# Designing a nanobody against PuuR

The target is the HTH-type transcriptional regulator PuuR, from the Terrabacteria group.

Target sequence: MRVEEYIPLRITELCEKRGYTKYRLSQLTDMSQTALANIINQKSVPTVVTLERICKAFGITLAQFFTEDGGRLNLTEEQNETLEIWDGLETKEREIFLSFIRSLKK

Starting nanobody, numbered sequentially along the chain: QVQLVETGGGLVQAGGSLRLSCATSGFTSRPLLSGWYRQAPGKERELVASIDIRGRTKYADSVKGRFTISRDNAKNTISLEMNSLKPDDTAVYYCNIHTSNPFSGGNWGQGTQVTVSS

Here is the predicted structure of the unmutated complex.
């Protein structure tokens, strides 16, 4: 679906999950209820800065706004383990890891 | 694992009715937008009807007044009631669900054939 359609639907979903009214969201974002209604009714598309402010009111990042809970990276369990190992490696260890993996591709 | 299974297709005479059902499973979040699409041979897939998280519906002009989309969140099903069917309604019908990932293009079923004879 197009992003301008997604944004109001995602905001509606987040409001339902949090139990927020439009009024409560206007207080948390310091936005007028009219400005929020225009976004929710697809009459305006928020700027990225405005959207980030809305996300902050929900306690999520801008990336989380565009990603399902559990975030789509389509990683297998083994791939997730590889990333966790990578994150714990020092720079020199990462260089060795990459060199080894590259040698296997051929 | 996300699954969508369409049922209720078949052969029907013009003026007849069919009810399509889409059983959904494996979703971790509530659908933001659910819909029925159709594709006739040699044509592009087109939107037939949609229902969003707020319960708002949209219909293609060619089906307005004849088709009704509905959703049962408790049963995880999306239905399309099709009345006053016309030969031009002949197509493969697909259900589609969008969740909170706009980049996936949605989740599609394998489709069910609807054939309307004159």
């Amino acid at each position: 679906m197009r992003v301008e359609e997604y944004i109001p639907l995602r905001i509606t979903e987040l409001c339902e999950k949090r139990g927020y009214t439009k009024y409560r969201l206007s207080q948390l974002t310091d936005m007028s209820q009219t400005a929020l209604a225009n976004i929710i009714n697809q009459k305006s598309v928020p700027t990225v800065v405005t959207l980030e402010r809305i996300c902050k009111a929900f306690g999520i990042t801008l990336a989380q706004f565009f990603t399902e809970d559990g975030g789509r990276l389509n990683l297998t369990e083994e791939q997730n383990e590889t990333l966790e190992i990578w994150d714990g490696l020092e720079t020199k260890e990462r260089e060795i890891f990459l060199s080894f993996i590259r040698s296997l591709k051929k | 694992q996300v699954q969508l299974v369409e049922t209720g297709g078949g052969l029907v005479q013009a003026g007849g009715s069919l009810r399509l059902s889409c059983a959904t499973s494996g979703f971790t979040s509530r659908p933001l937008l659910s819909g029925w699409y159709r594709q006739a041979p040699g044509k592009e897939r087109e939107l037939v009807a949609s229902i969003d998280i707020r319960g708002r519906t949209k219909y293609a002009d060619s089906v307005k007044g004849r088709f009704t989309i509905s959703r049962d969140n408790a049963k995880n099903t999306i239905s399309l009631e099709m009345n006053s069917l016309k030969p031009d309604d002949t197509a493969v019908y697909y259900c589609n669900i969008h969740t909170s990932n706009p980049f996936s293009g949605g989740n599609w079923g394998q489709g069910t054939q609807v054939t309307v004879s004159s």

However plausible they look, all structures and binding effects here are computed predictions, not measurements.

## CDR3 residues 101 and 102

The starting nanobody has no reliable placement on the target, so its Pro102 has no defined partners. What does Pro102Tyr do? It brings a large predicted gain and becomes the incumbent. Tyr102 rests against target Arg2, Val3, Tyr6 and Phe66, hydrogen-bonds to the Val3 backbone, and pairs backbone to backbone with Phe66. Tyrosine probably helps by supplying an aromatic ring and a backbone NH, both absent from proline.

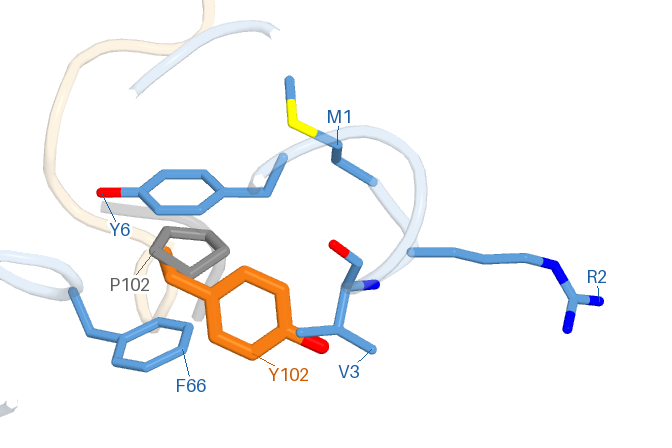
Pro102Tyr is shown with the old side chain gray, the new one orange, and target Met1, Arg2, Val3, Tyr6 and Phe66 blue. In every panel, a dashed line is a polar contact in that particular model; a bond that most other predictions lack is treated as absent in the text.

What happens with Asn101Asp + Tyr102Gly, which removes that ring and replaces an asparagine grazing target Tyr6, Phe66 and Thr67? Predicted affinity decreases sharply. The mutant cannot be placed with confidence. Lost aromatic packing is a likely cause, though the added charge may also matter.

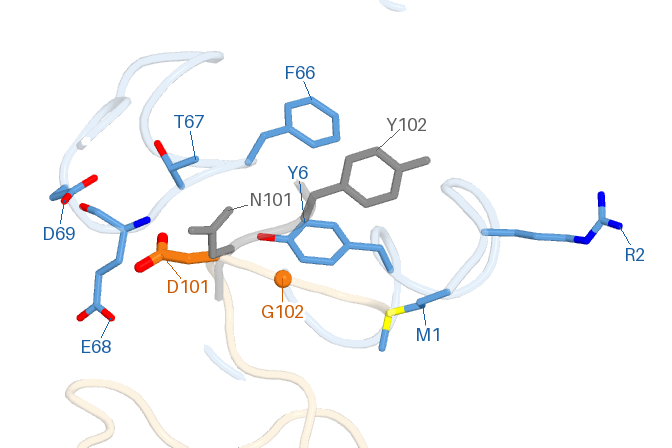
Asn101Asp + Tyr102Gly is overlaid on the incumbent's pose near target Arg2, Tyr6, Phe66 and Thr67.

## CDR2 and position 100

Does Lys58Ala matter, when binder Lys58 has no lasting target contact? Predicted binding is essentially unchanged, and the incumbent stays. Alanine finds no partner either, suggesting a position outside the interface. Binder Arg54 trades its hydrogen bond to target Asn41 for contact with Leu9.

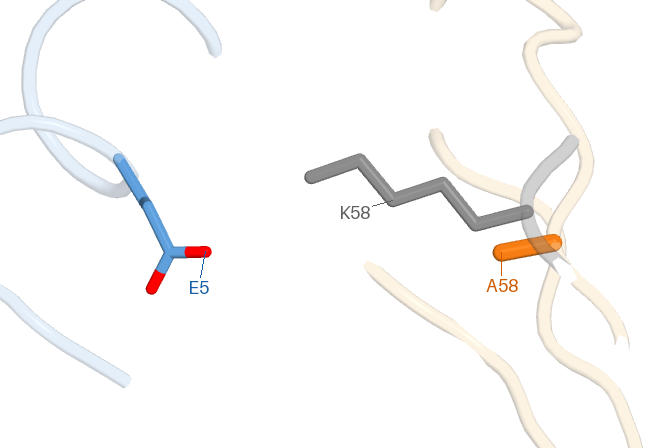
Lys58Ala is shown with target Glu5.

Binder Asp52 lies against target Leu9; how does Asp52Phe fare? It underperforms in silico. Phenylalanine still meets Leu9, but binder Ile53 loses that contact, Arg54 loses its bond to target Asn41, and Ser100 switches a hydrogen bond from target Arg10 to Glu68. The bulky ring may displace its neighbours.

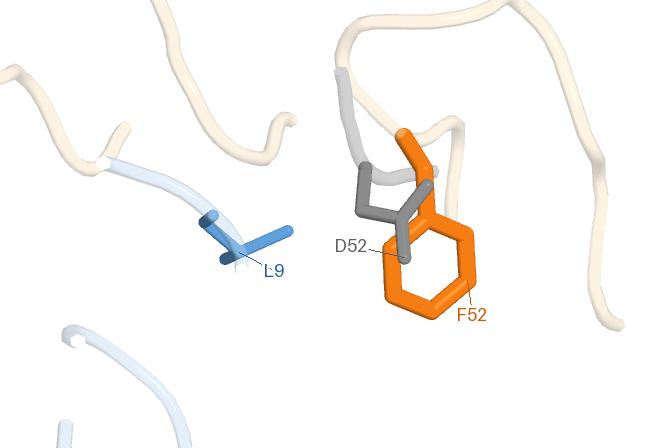
Asp52Phe is shown beside target Leu9.

What about Lys58Ser + Ser100Lys? Binder Lys58 has no steady partner, while Ser100 hydrogen-bonds to target Arg10 and Glu13 and pairs with the Glu68 backbone. The mutant is predicted to weaken binding. Lys100 forms a salt bridge with Glu13 but brings positive charge near target Arg10 and Lys17, and binder Ile53 and Arg54 lose contacts. Repulsion is plausible, although Ser100Lys is not tested alone.

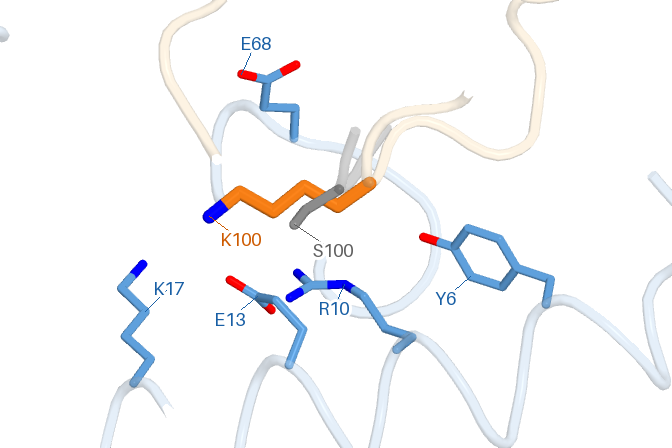
Ser100Lys is shown among target Tyr6, Arg10, Glu13, Lys17 and Glu68.

Binder Asp52 touches target Leu9, and Arg54 touches target Thr12 and hydrogen-bonds to Asn41. What follows from Asp52Asn + Arg54Met? Predicted affinity increases, making this the incumbent. Asn52 keeps its contact, while Met54 gives up the hydrogen bond and settles among target Pro8, Leu9, Thr12 and Ile40. This largely nonpolar patch probably suits methionine, but either edit could contribute.

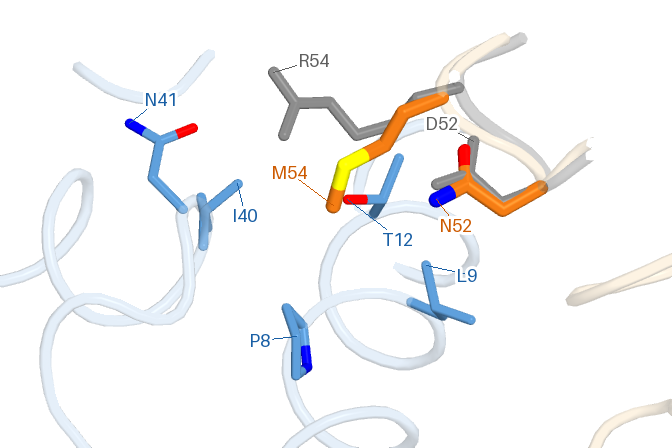
Asp52Asn + Arg54Met is shown with target Pro8, Leu9, Thr12, Ile40 and Asn41.

## Side chains across the three loops

How does Ser29Gly + Tyr102His compare? Binder Ser29 skims target Glu13, Lys17 and Glu68, and Tyr102 covers target Arg2, Val3, Tyr6 and Phe66. The result is a predicted loss. Gly29 has no steady contact, and His102 keeps the packing partners without the Val3 hydrogen bond. A smaller, more polar ring may fit less well, or glycine may loosen CDR1.

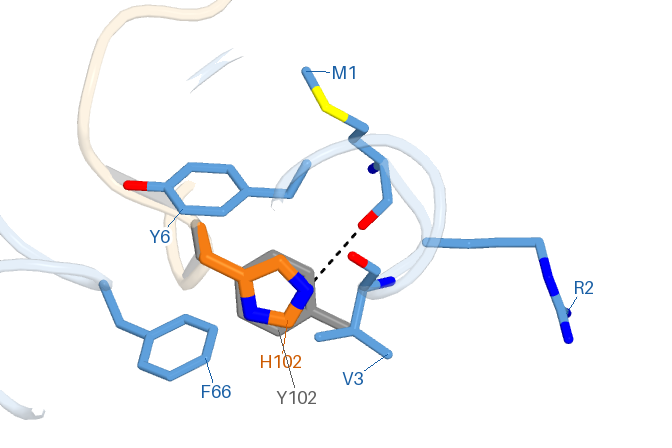
Tyr102His is shown against target Arg2, Val3, Tyr6 and Phe66.

What does Ile53Leu do where the binder's isoleucine presses on target Leu9, Thr12 and Glu13? It is predicted to impair binding. Leucine meets the same residues, so the contacts do not explain the loss; the shape of the branching may matter.

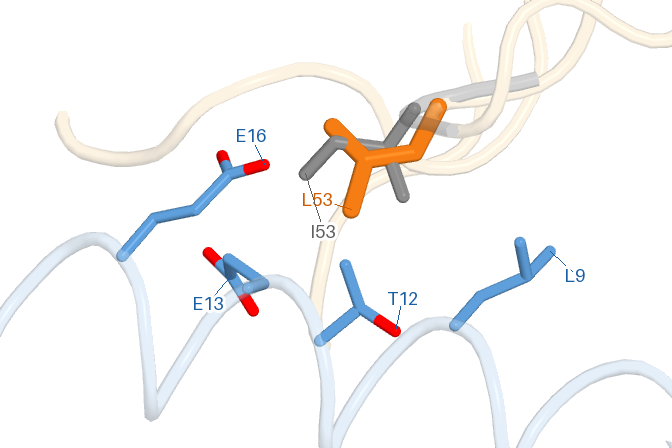
Ile53Leu is shown with target Leu9, Thr12, Glu13 and Glu16.

Binder Phe103 leans on target Phe66 and Thr67; what comes of Phe103Asn? Predicted affinity decreases. Asn103 only brushes target Leu73, and binder Ser100 loses its hydrogen bond to target Glu13. A small amide probably cannot replace the ring's nonpolar packing.

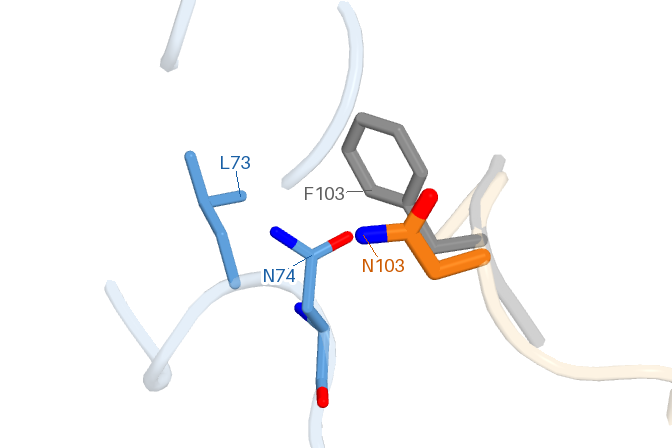
Phe103Asn is shown near target Leu73 and Asn74, with the old binder overlaid on the new pose.

What is the effect of Leu33Asn + Thr99Met, given that binder Leu33 rests on target Met1 and Thr99 grazes target Tyr6? The mutant roughly ties in silico and is not kept. Both new residues touch those partners only lightly, while binder Ser29 gains hydrogen bonds to target Glu13 and Lys17. These positions may be tolerant, or the changes may offset each other.

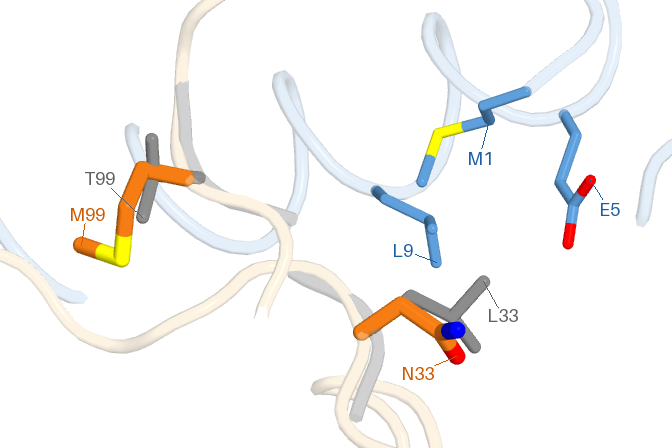
Leu33Asn + Thr99Met is shown with target Met1, Glu5 and Leu9.

Binder Asn101 makes glancing contact with target Tyr6, Phe66 and Thr67. How does Asn101Leu fare? It causes a large predicted loss, leaving no dependable bound arrangement. Such light contacts do not account for this; asparagine may instead support the shape of CDR3.

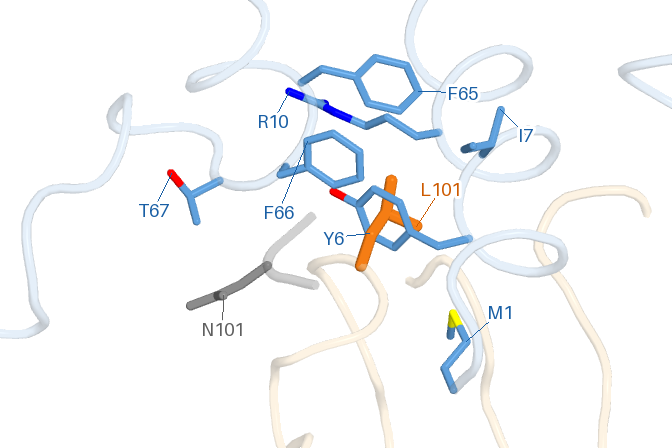
Asn101Leu is overlaid on the incumbent's pose near target Tyr6, Ile7, Arg10, Phe66 and Thr67.

What if Tyr102Phe removes the hydroxyl from the binder tyrosine that hydrogen-bonds to target Val3? Predicted affinity holds about level, and Tyr102 stays. Phenylalanine loses that bond but retains the packing partners and the backbone pairing with target Phe66. The ring therefore seems to matter more than the hydroxyl.

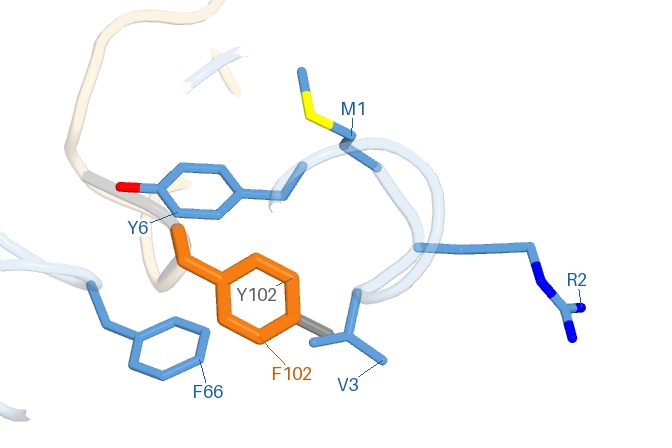
Tyr102Phe is shown against target Arg2, Val3, Tyr6 and Phe66.

How does Ser100Arg perform in place of the serine bonded to target Arg10, Glu13 and Glu68? It is predicted to weaken binding. Arg100 contacts Arg10 and Glu68 and makes a backbone hydrogen bond to target Tyr6, but serine's bonds are gone. Like lysine, it sits near the target's positive Arg10 and Lys17, again suggesting repulsion.

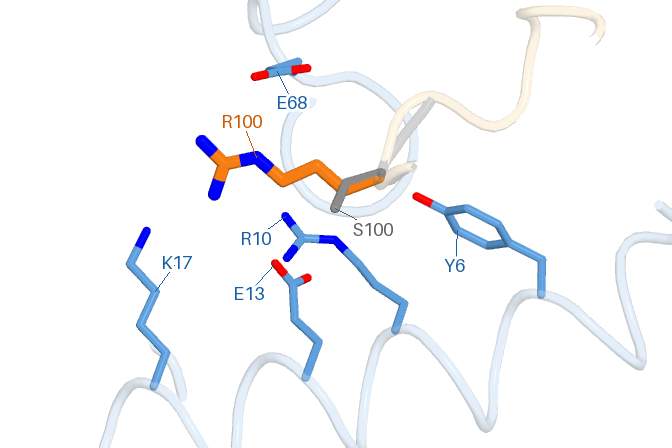
Ser100Arg is shown among target Tyr6, Arg10, Glu13, Lys17 and Glu68.

What happens when Ile53Ser shortens the binder side chain lying on target Leu9, Thr12 and Glu13? Predicted affinity decreases steeply. Ser53 hardly reaches target Glu13 and Glu16, and binder Met54 loses target Pro8 and Ile40. New contacts, including a salt bridge from binder Arg30 to Glu13, do not compensate. Isoleucine probably seats CDR2 against the target helix.

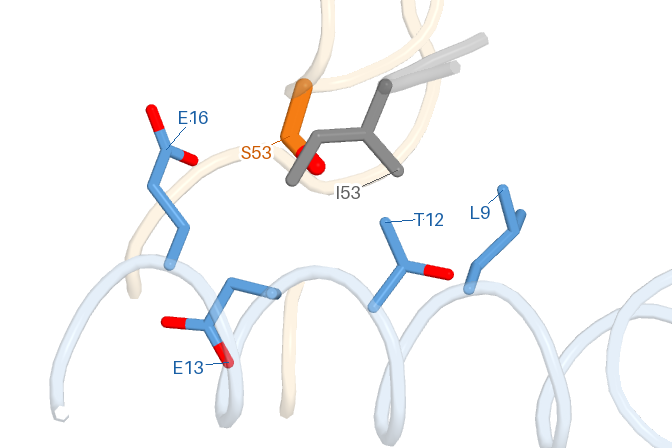
Ile53Ser is shown with target Leu9, Thr12, Glu13 and Glu16.

Binder Leu32 nestles among target Tyr6, Leu9, Arg10 and Glu13, and Met54 among target Pro8, Leu9, Thr12 and Ile40. What does Leu32Val + Met54Ile give? It underperforms badly in silico, with no reliable docking. Both replacements are nonpolar but have less reach and branch nearer the backbone, so either may spoil the fit.

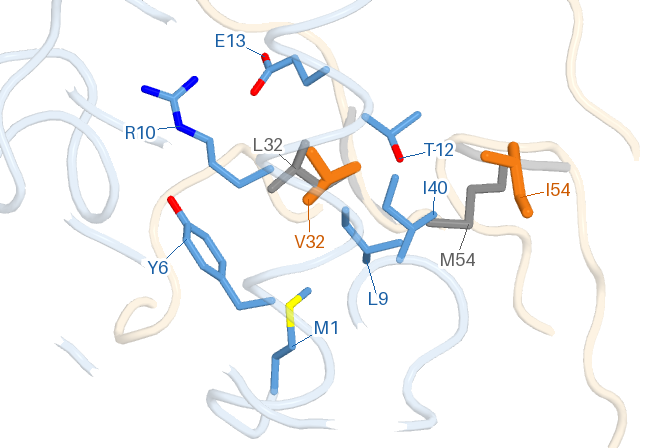
Leu32Val + Met54Ile is overlaid on the incumbent's pose near target Tyr6, Leu9, Arg10, Thr12, Glu13 and Ile40.

## Position 100 beside target Arg10

What does Ser100Gly change by removing the binder side chain next to target Arg10 and Glu13? Predicted binding is much the same, and the incumbent stands. Gly100 loses the hydrogen bonds to both, keeps the backbone pairing with target Glu68, and adds a backbone bond to target Tyr6. Serine's hydroxyl appears dispensable.

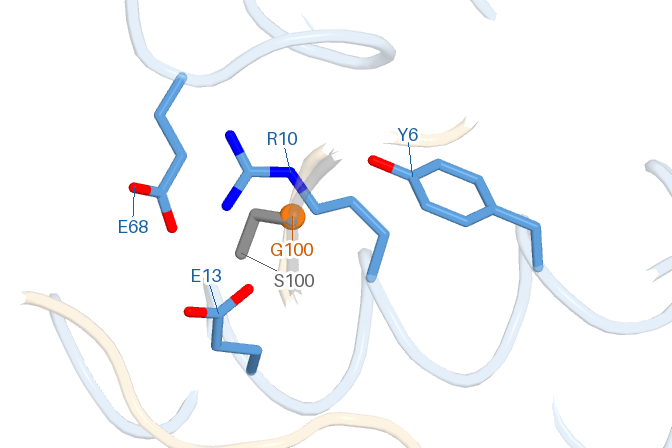
Ser100Gly is shown with target Tyr6, Arg10, Glu13 and Glu68.

And what does Ser100Pro change at that same serine? It is predicted to improve binding and becomes the incumbent. Pro100 fits against target Arg10 and Glu13 and preserves the Glu68 backbone pairing, while binder Ser29 gains a hydrogen bond to target Lys17. Proline may stiffen the loop while providing uncharged contact surface.

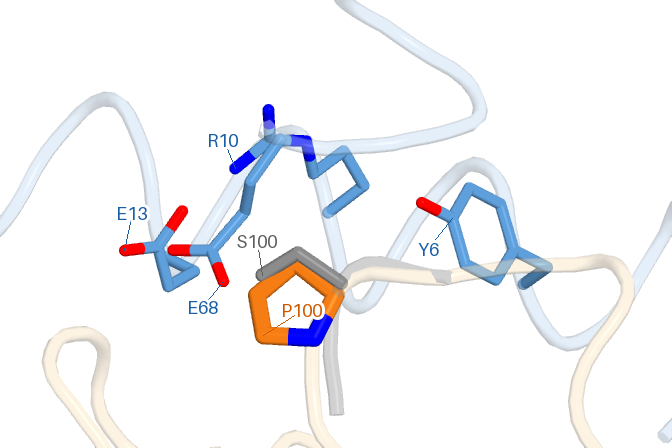
Ser100Pro is shown with target Tyr6, Arg10, Glu13 and Glu68.

## CDR2 together with the other loops

Binder Ser29 hydrogen-bonds to target Lys17 and Glu68, and Met54 covers target Pro8, Leu9, Thr12 and Ile40. How does Ser29Lys + Met54Phe compare? It brings a large predicted loss. Lys29 forms a salt bridge with Glu68 but drops the Lys17 bond, and Phe54 misses Pro8. Binder Leu32 and Pro100 lose target Arg10 and Glu13, respectively. Either larger side chain could be shifting the binder.

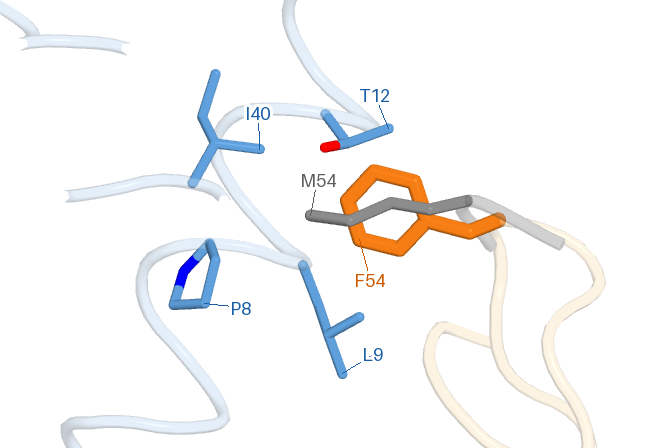
Met54Phe is shown with target Pro8, Leu9, Thr12 and Ile40.

What comes of Asn52Ile + Phe103Gln, replacing residues that touch target Leu9 and Phe66, respectively? The pair is predicted to impair binding. Ile52 keeps Leu9, but Gln103 merely skims target Leu73, even as binder Tyr102 regains contact with target Arg2 and its bond to Val3. The resemblance to Phe103Asn points to the missing ring, though Ile52 may contribute.

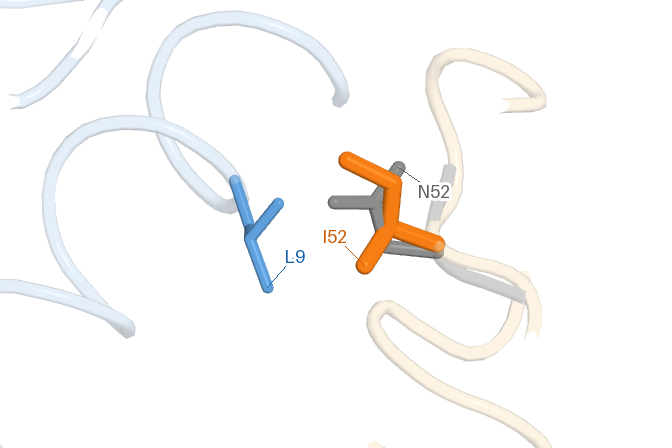
Asn52Ile is shown beside target Leu9.

## The whole interface

The best design carries Asp52Asn + Arg54Met + Ser100Pro + Pro102Tyr. It far outperforms the start in silico, and its interface is modelled with confidence.

Final sequence: QVQLVETGGGLVQAGGSLRLSCATSGFTSRPLLSGWYRQAPGKERELVASINIMGRTKYADSVKGRFTISRDNAKNTISLEMNSLKPDDTAVYYCNIHTPNYFSGGNWGQGTQVTVSS

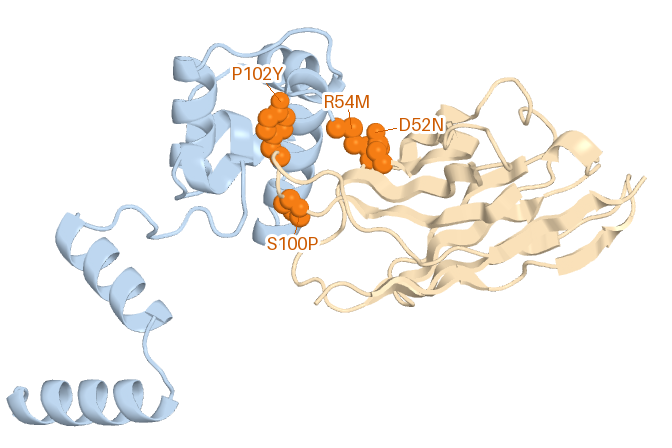
The final complex shows the target in pale blue and the binder in pale orange, with side chains that differ from the start as orange spheres.

In the binder's CDR3, the predictions favor tyrosine or phenylalanine at 102 against target Val3, Tyr6 and Phe66, and phenylalanine at 103 against Phe66. They also favor proline at 100 and asparagine at 101, in a loop whose backbone pairs with target Phe66 and Glu68.

Along the target helix around Leu9, they favor nonpolar side chains of particular shapes: isoleucine at binder position 53 and, on the evidence of paired edits, leucine at 32 and methionine at 54, alongside Asn52. Polar contacts complete the modelled interface, from binder Ser29 to target Lys17 and Glu68 and from binder Arg30 to target Glu16.

The predictions argue against positive charge at binder position 100, an amide at 103, leucine at 101, a bulky ring at 52, and leucine or serine at 53. Even a conservative edit, or one at a residue with little target contact, can weaken predicted binding.